# Editing an antibody against a bacterial DUF1801 protein

The target is a bacterial DUF1801 domain-containing protein: MTETRYGTFAELLADTNLEMRPVATALRELILDVHPEAVEVVRLGDRAATFGVGPKKMSEAHSYVLPYDNWVNLGFFWGANLDDPDSRLEGTGANMRHVKVRTLDEVADPTLRALIQEALAERQAAAGPTNGA

The starting antibody Fv, numbered sequentially along each chain (H: for heavy, L: for light, no prefix for the target), is: VH: EVQLVESGGGLVQPGGSLRLSCAASGFTISSYDMNWVRQAPGKGLEWVSWIGRSGSKTYYADSVKGRFTISRDNAKNSLSLQMNSLRDEDTAVYYCARFVTFEDEEDSGVWGQGTTVTVSS VL: DIQMTQSPSSVSASVGDRVTITCRASQGGIIDVAWYQQKPGKAPKFLIYAVDILASGVPSRFSGSGSGTDFTLTISSLQPEDFATYYCLQDLNLPWTFGGGTKVEIK

Folding the sequences together gives this model.
Amino acid sequence: MTETRYGTFAELLADTNLEMRPVATALRELILDVHPEAVEVVRLGDRAATFGVGPKKMSEAHSYVLPYDNWVNLGFFWGANLDDPDSRLEGTGANMRHVKVRTLDEVADPTLRALIQEALAERQAAAGPTNGA
Amino acid sequence: EVQLVESGGGLVQPGGSLRLSCAASGFTISSYDMNWVRQAPGKGLEWVSWIGRSGSKTYYADSVKGRFTISRDNAKNSLSLQMNSLRDEDTAVYYCARFVTFEDEEDSGVWGQGTTVTVSS
Amino acid sequence: DIQMTQSPSSVSASVGDRVTITCRASQGGIIDVAWYQQKPGKAPKFLIYAVDILASGVPSRFSGSGSGTDFTLTISSLQPEDFATYYCLQDLNLPWTFGGGTKVEIK
């Protein structure tokens, strides 16, 4: 009976530019403030922490934090489904969208919290209490 | 076109050394983590080593730790594997690879065609 | 380290057959399993990531499933181009680990 060991957020930050570590940390805390029961999976192979109603990527995760050298992506696995009245979302894929966040002050922007709330609601509705299939 | 090309394989005696190179074209390797994967004759795939895009973090399979060193030269858009203290069991085709990244929904990864290393007395 | 035990090591099948390949992880809660196809003399080709997500351009006859320790690649109706060796890969955390492979051969 061996428990699965994901990476840790500290391990994710170890290969993150020093200036981006506070931004990534603040985004993580914002997601957890919106969704305290989020299942956090730190995927070192993807260089990302993912947050969802369960541990699976596309079917259960709503948001992710992915540090780059000079910004951190606050990402949404189903971002194409979200209301985005302030046109904050970037990306051209079928489903995924993100916001590039460069400073701590930007994390305080209430539009980011609103997007996280929309993403959580979208995944809660899609996952449902049963298989959803 | 996105491409990886390995070179530097050859015949070497046990205890010897060999340096493999991997040249990338069509993309900039400094934006990606990179891997070496090997395949012994008639056997399955074995992951060998990984290097982060900054070059400051590296990981190795237990079978090669202390003997192999992965490195990158971003100015030359290339990846290298220094192999020391070679053993018979290191005989394989060696692939360099860029694994799939999840943010690009169209990403299917990139693998080279491999270079052959033979360790034989 | 997480080991991936793949079975069967080979299977003989005819065109049109349903083929099922299994990987078992040495630790539970594995949620990042990829599948690769390899033909002789070629580099591996990516098929599936995150257990059940098909890579772009992969035919819908391929599917992945599983949870916990048990993961499956299924080919619902085998085609002539599907005769190859298939590998699972755990890519959740380093070190990455491949399964031993399953060779799908013409009966």

All structures and binding effects here are computed rather than measured, and could be mistaken.

## Design 1

Serine in place of H:Gly52, proline in place of H:Glu103 and tyrosine in place of L:Leu92 are together expected to lower affinity sharply. H:Glu103 hydrogen-bonds to Tyr64, Tyr68 and Asn73, whereas proline only rests against Met96. The serine makes no lasting contact, the tyrosine keeps Tyr6 but loses Arg43, and the binder shifts. The starting antibody remains the template, the best design so far, on which new edits are made.

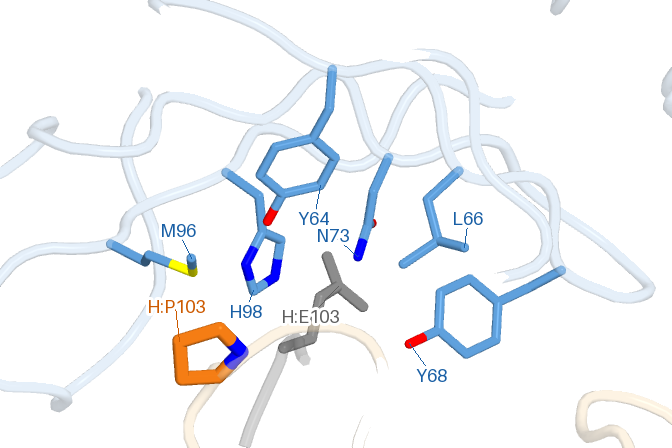
Proline in place of H:Glu103 near Tyr64, Tyr68 and Asn73, with the old side chain gray, the new one orange and target residues blue. Only one of the repeated predictions is pictured each time, with dashes for its possible hydrogen bonds; the text counts only contacts that most of the models share.

## Design 2

Carrying only proline in place of H:Glu103, the binder is predicted to bind worse than the template. Proline cannot replace the carboxylate's hydrogen bonds, and as the binder shifts, H:Glu105 loses its bonds to the backbone of Ala94 and Asn95. The drop is smaller than in Design 1, suggesting that the other edits there add to the cost.

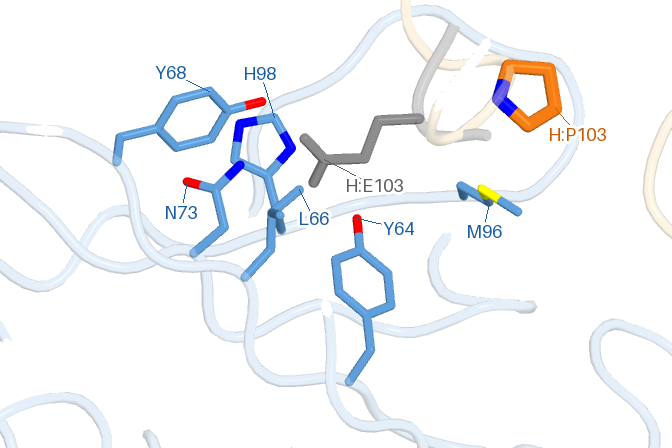
Proline in place of H:Glu103, beside Tyr64, Asn73 and Met96.

## Design 3

With proline in place of H:Phe102, the modelled complex is far less tight than the template's. This CDR-H3 phenylalanine nestles among Asp46, Ala48, Tyr64, Leu66, Phe77 and Met96. Proline reaches only Asp46 here, which probably leaves a largely hydrophobic pocket unfilled.

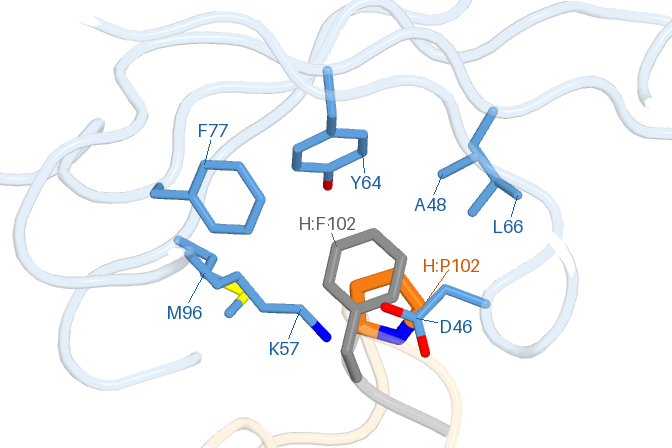
Proline in place of H:Phe102, among Asp46, Tyr64, Phe77 and Met96.

## Design 4

Judged against the template, asparagine in place of H:Asp33 confers improved predicted binding. This CDR-H1 position trades a salt bridge with Arg47 for a hydrogen bond to the backbone of Gly45, while H:Trp50 settles against Gly45 and Arg47. Unlike a carboxylate, an amide can donate a hydrogen bond, which may suit this stretch of backbone. This design becomes the template.

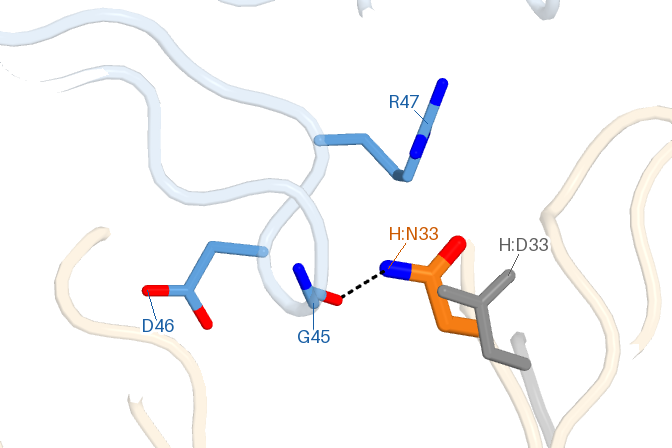
Asparagine in place of H:Asp33, beside Gly45, Asp46 and Arg47.

## Design 5

Valine in place of H:Lys57, threonine in place of L:Gly28 and lysine in place of L:Asp32 are expected to lower affinity greatly. In the template, H:Lys57 touches Asp15, L:Gly28 hydrogen-bonds to Thr2 and Thr4, and L:Asp32 forms salt bridges with the target's Arg43 and Lys57. The variant cannot be placed reliably, so its contacts are unknown, though repulsion from the reversed charge at L:32 is plausible.

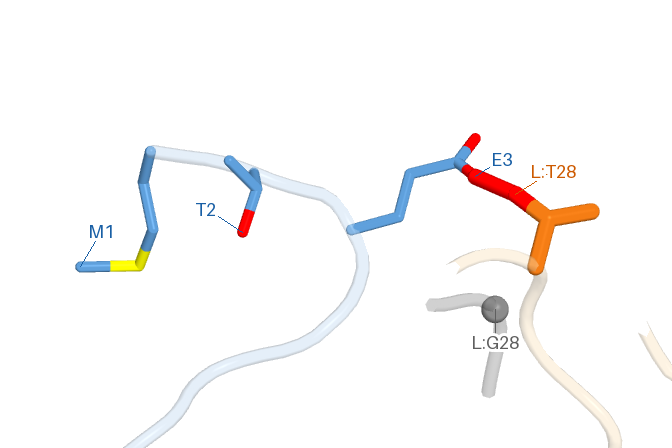
Threonine in place of L:Gly28, near Met1, Thr2 and Glu3.

## Design 6

Carrying tryptophan in place of H:Asn33, arginine in place of H:Ser54 and tyrosine in place of L:Asp32, the binder is predicted to bind far worse than the template. H:Ser54 only grazes Asp15, but the other edits remove the amide that bonds to Gly45 and the charge that pairs with Arg43. No dependable binding arrangement emerges, and the blame cannot be divided.

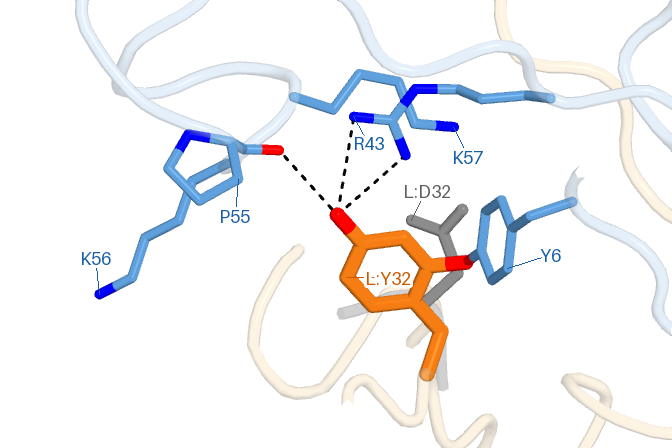
Tyrosine in place of L:Asp32, near the target's Tyr6, Arg43 and Lys57.

## Design 7

With proline in place of H:Phe102, now alongside H:Asn33, the computed complex is much less tight than the template's. Proline touches Asp46 and Phe77 but gives up the rest of the pocket, including Tyr64 and Met96. The edit at H:33 does not rescue it.

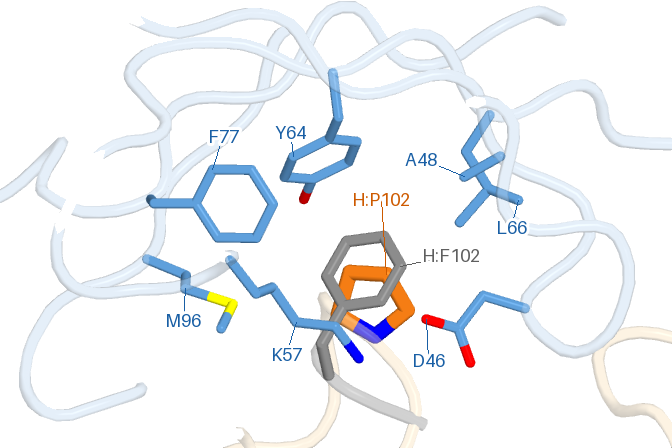
Proline in place of H:Phe102, with Asp46, Tyr64, Leu66 and Phe77.

## Design 8

Judged against the template, glutamate in place of H:Trp50 and serine in place of H:Glu105 confer greatly diminished predicted binding. The tryptophan's hold on Gly45 and Arg47 gives way to a salt bridge with Arg5, and the binder shifts. H:Glu105 hydrogen-bonds along the backbone of Ala94, Asn95 and Met96, whereas the shorter serine only brushes Met96. Either loss could matter.

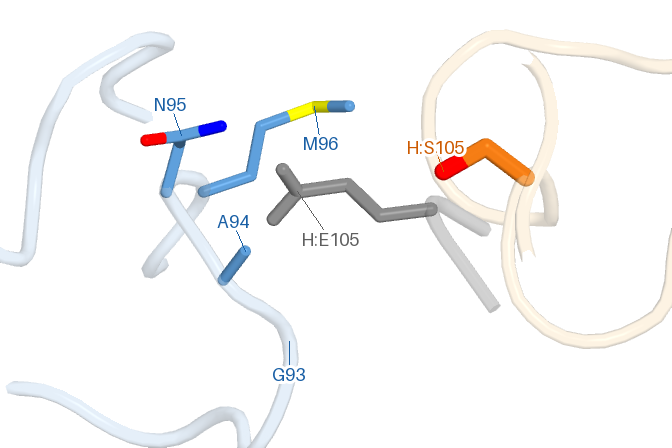
Serine in place of H:Glu105, beside Gly93, Ala94, Asn95 and Met96.

## Design 9

Threonine in place of H:Ser31, glutamine in place of H:Asn33 and aspartate in place of H:Glu103 are expected to lower affinity steeply. Threonine gains contacts with Arg47 and Asp69, but glutamine lies against Arg47 without bonding to Gly45, and aspartate loses Leu66 and Tyr68. The binder shifts, suggesting that side-chain size matters even when the chemistry is conserved.

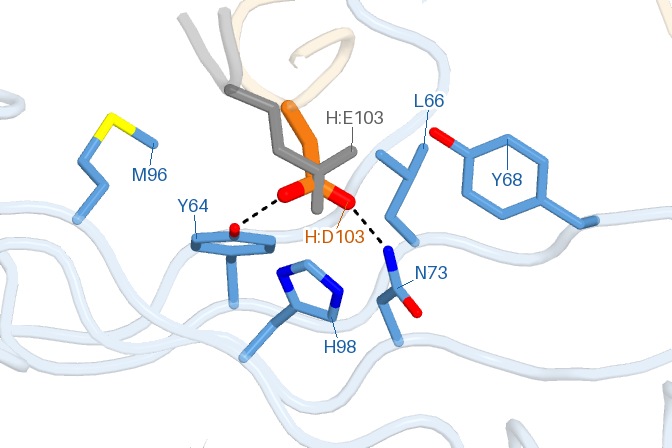
Aspartate in place of H:Glu103, near Tyr64, Tyr68 and Asn73.

## Design 10

Carrying leucine in place of H:Phe102 and glutamate in place of L:Gly29, the binder is predicted to bind worse than the template. Leucine keeps Tyr64 and Phe77 but misses Ala48, Leu66 and Met96. The glutamate, like the glycine, hardly meets the target, and its CDR-L1 neighbors lose hydrogen bonds to Thr2 and Thr4. Both sites may contribute.

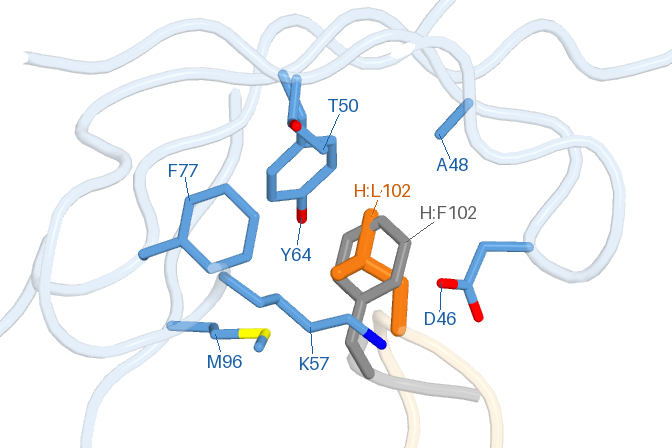
Leucine in place of H:Phe102, among Asp46, Tyr64 and Phe77.

## Design 11

With histidine in place of H:Asn33, serine in place of H:Lys57 and alanine in place of H:Ser108, the modelled complex is less tight than the template's. Histidine leans on Arg47 instead of bonding to Gly45, and H:Trp50 no longer lies against that glycine, a plausible source of the loss. The new serine scarcely reaches Asp15, and H:108 has no lasting contact either way.

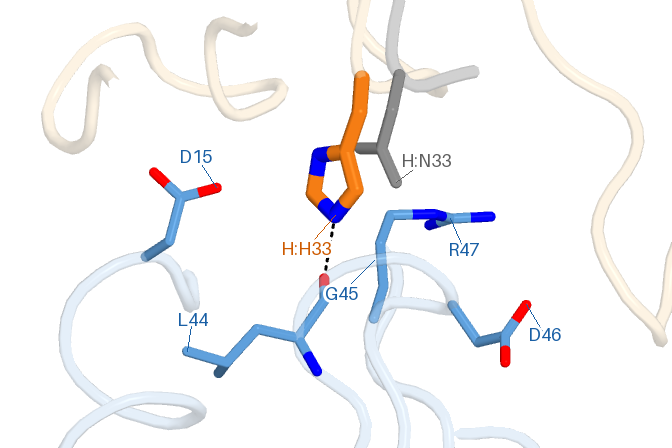
Histidine in place of H:Asn33, beside Gly45 and Arg47.

## Design 12

Judged against the template, serine in place of L:Asp32 confers much weaker predicted binding. A neutral hydroxyl cannot form this CDR-L1 aspartate's salt bridges with the target's Arg43 and Lys57, and the binder's placement becomes uncertain. As the edit stands alone, it points to a need for the acid, consistent with Designs 5 and 6.

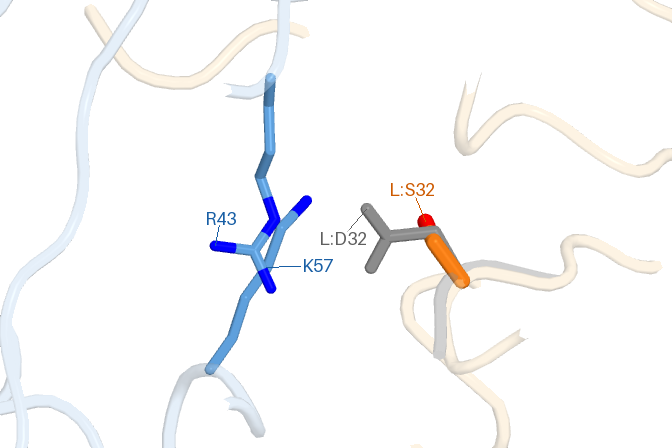
Serine in place of L:Asp32 near the target's Arg43 and Lys57, with the variant laid onto the template's pose.

## Design 13

Tyrosine in place of H:Arg53 and phenylalanine in place of L:Leu92 are expected to raise affinity. In CDR-H2, tyrosine keeps the contacts with Pro67 and Tyr68 and lies against Arg47 without bringing a like charge. In CDR-L3, phenylalanine keeps Thr4 and Tyr6 and also reaches Val41. Either ring may improve the fit, and both edits pass into the new template.

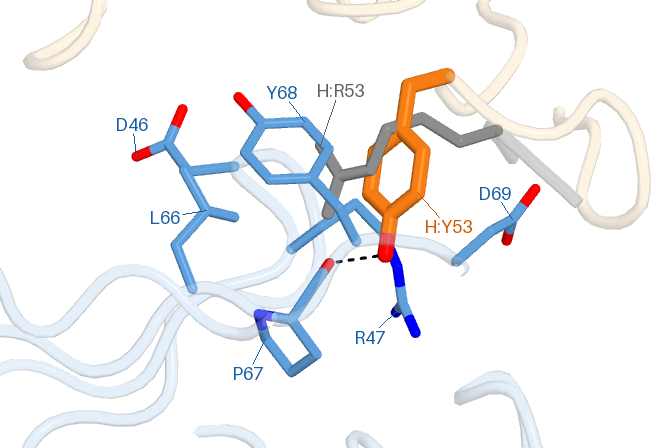
Tyrosine in place of H:Arg53, beside Arg47, Pro67 and Tyr68.

## Design 14

Carrying arginine in place of H:Tyr53, serine in place of H:Lys57 and glycine in place of L:Asn93, the binder is predicted to bind worse than the template. Arginine puts a positive charge back beside Arg47, serine loses the salt bridge with Asp15, and glycine gives up a hydrogen bond to the backbone of Arg5. Their separate costs are unknown.

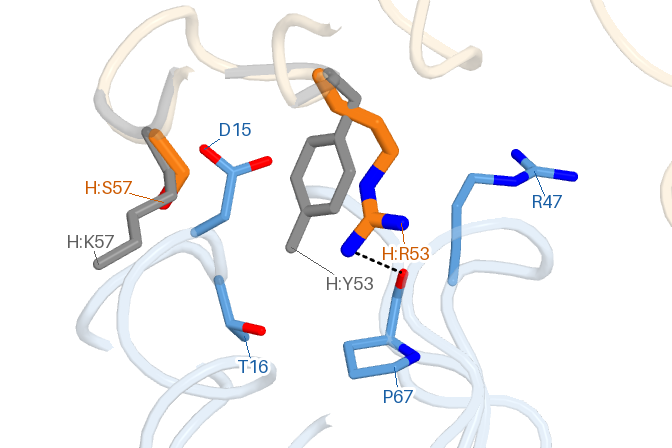
Arginine in place of H:Tyr53 and serine in place of H:Lys57 near Asp15, Arg47 and Pro67, with the old binder laid onto the new pose.

## Design 15

With serine in place of H:Lys57 and tyrosine in place of H:Val100, the computed complex is about as tight as the template's. Serine swaps the Asp15 salt bridge for a hydrogen bond, while tyrosine just skims Met96 from a previously unengaged position. That salt bridge appears dispensable here, but neither edit is kept.

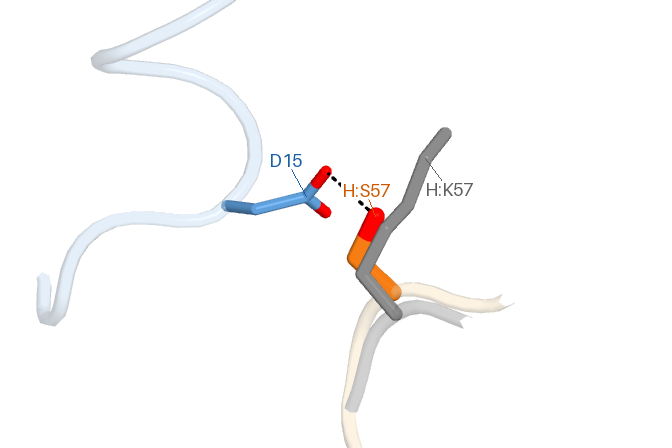
Serine in place of H:Lys57, beside Asp15.

## Design 16

Judged against the template, proline in place of H:Phe102, proline in place of H:Glu103 and aspartate in place of H:Glu106 confer improved predicted binding. H:Pro102 covers less of the pocket than phenylalanine but holds Asp46, Tyr64 and Phe77. H:Pro103 loses the hydrogen bonds to Tyr64 and Asn73, and H:Asp106 only grazes Gly93. Elsewhere, L:Ile53 gains Trp78, while L:Asp32 touches the target's Lys57 without a salt bridge.

These contacts do not explain the gain. Each proline is unfavorable alone in earlier templates, so perhaps this combination stiffens CDR-H3 in a suitable shape, or depends on the edits already kept. All three edits enter the template.

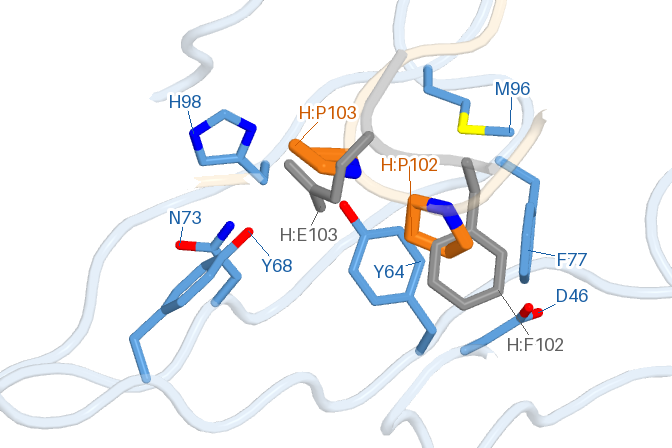
Prolines in place of H:Phe102 and H:Glu103, near Asp46, Tyr64, Asn73 and Phe77.

## Design 17

Glutamate in place of H:Asn33 is expected to lower affinity sharply. The hydrogen bond to Gly45 disappears, and glutamate pairs with Arg5 as the binder takes up a different position. As in Design 4, a salt bridge from H:33 seems worth less than the short amide's backbone bond. The edit is dropped.

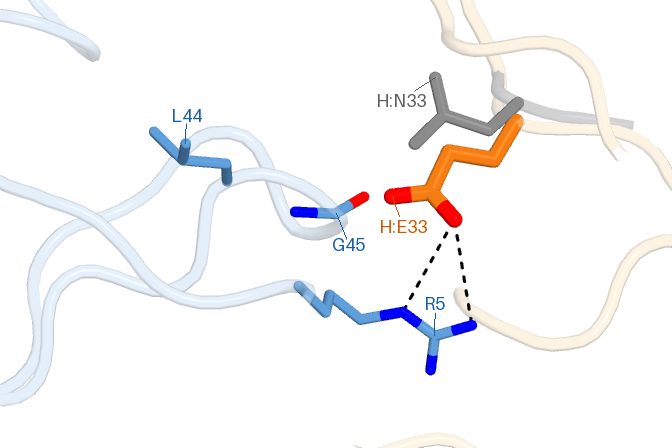
Glutamate in place of H:Asn33 near Arg5, Leu44 and Gly45, with the old binder laid onto the new pose.

## What this target wants

Design 16 is the best overall, with predicted binding far better than the start. It carries H:Asn33, H:Tyr53, H:Pro102, H:Pro103, H:Asp106 and L:Phe92: VH: EVQLVESGGGLVQPGGSLRLSCAASGFTISSYNMNWVRQAPGKGLEWVSWIGYSGSKTYYADSVKGRFTISRDNAKNSLSLQMNSLRDEDTAVYYCARFVTPPDEDDSGVWGQGTTVTVSS VL: DIQMTQSPSSVSASVGDRVTITCRASQGGIIDVAWYQQKPGKAPKFLIYAVDILASGVPSRFSGSGSGTDFTLTISSLQPEDFATYYCLQDFNLPWTFGGGTKVEIK

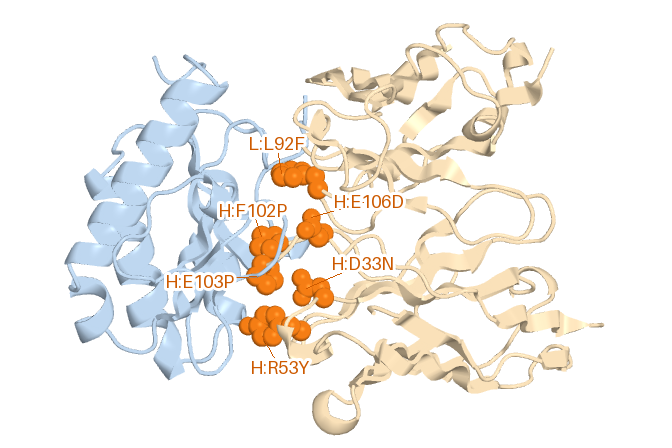
The final complex, with the target pale blue, the binder pale orange and side chains that differ from the start as orange spheres.

The predictions most clearly favor an acid at L:32, facing Arg43, and a short neutral amide at H:33, bonding to the backbone of Gly45. They also favor aromatic rings at H:53, against Arg47 and Tyr68, and at L:92, against Tyr6 and Val41, though that gain belongs to the pair. H:Trp50 over Gly45 and H:Glu105 along the Ala94 to Met96 backbone look worth keeping, again on joint evidence.

At the Tyr64 and Phe77 pocket, the predictions favor treating CDR-H3 as a unit: either H:Phe102 with H:Glu103 or, better in the final setting, both prolines with H:Asp106. They argue against a lone proline at either position, against acidic or larger residues at H:33, and against removing the negative charge at L:32.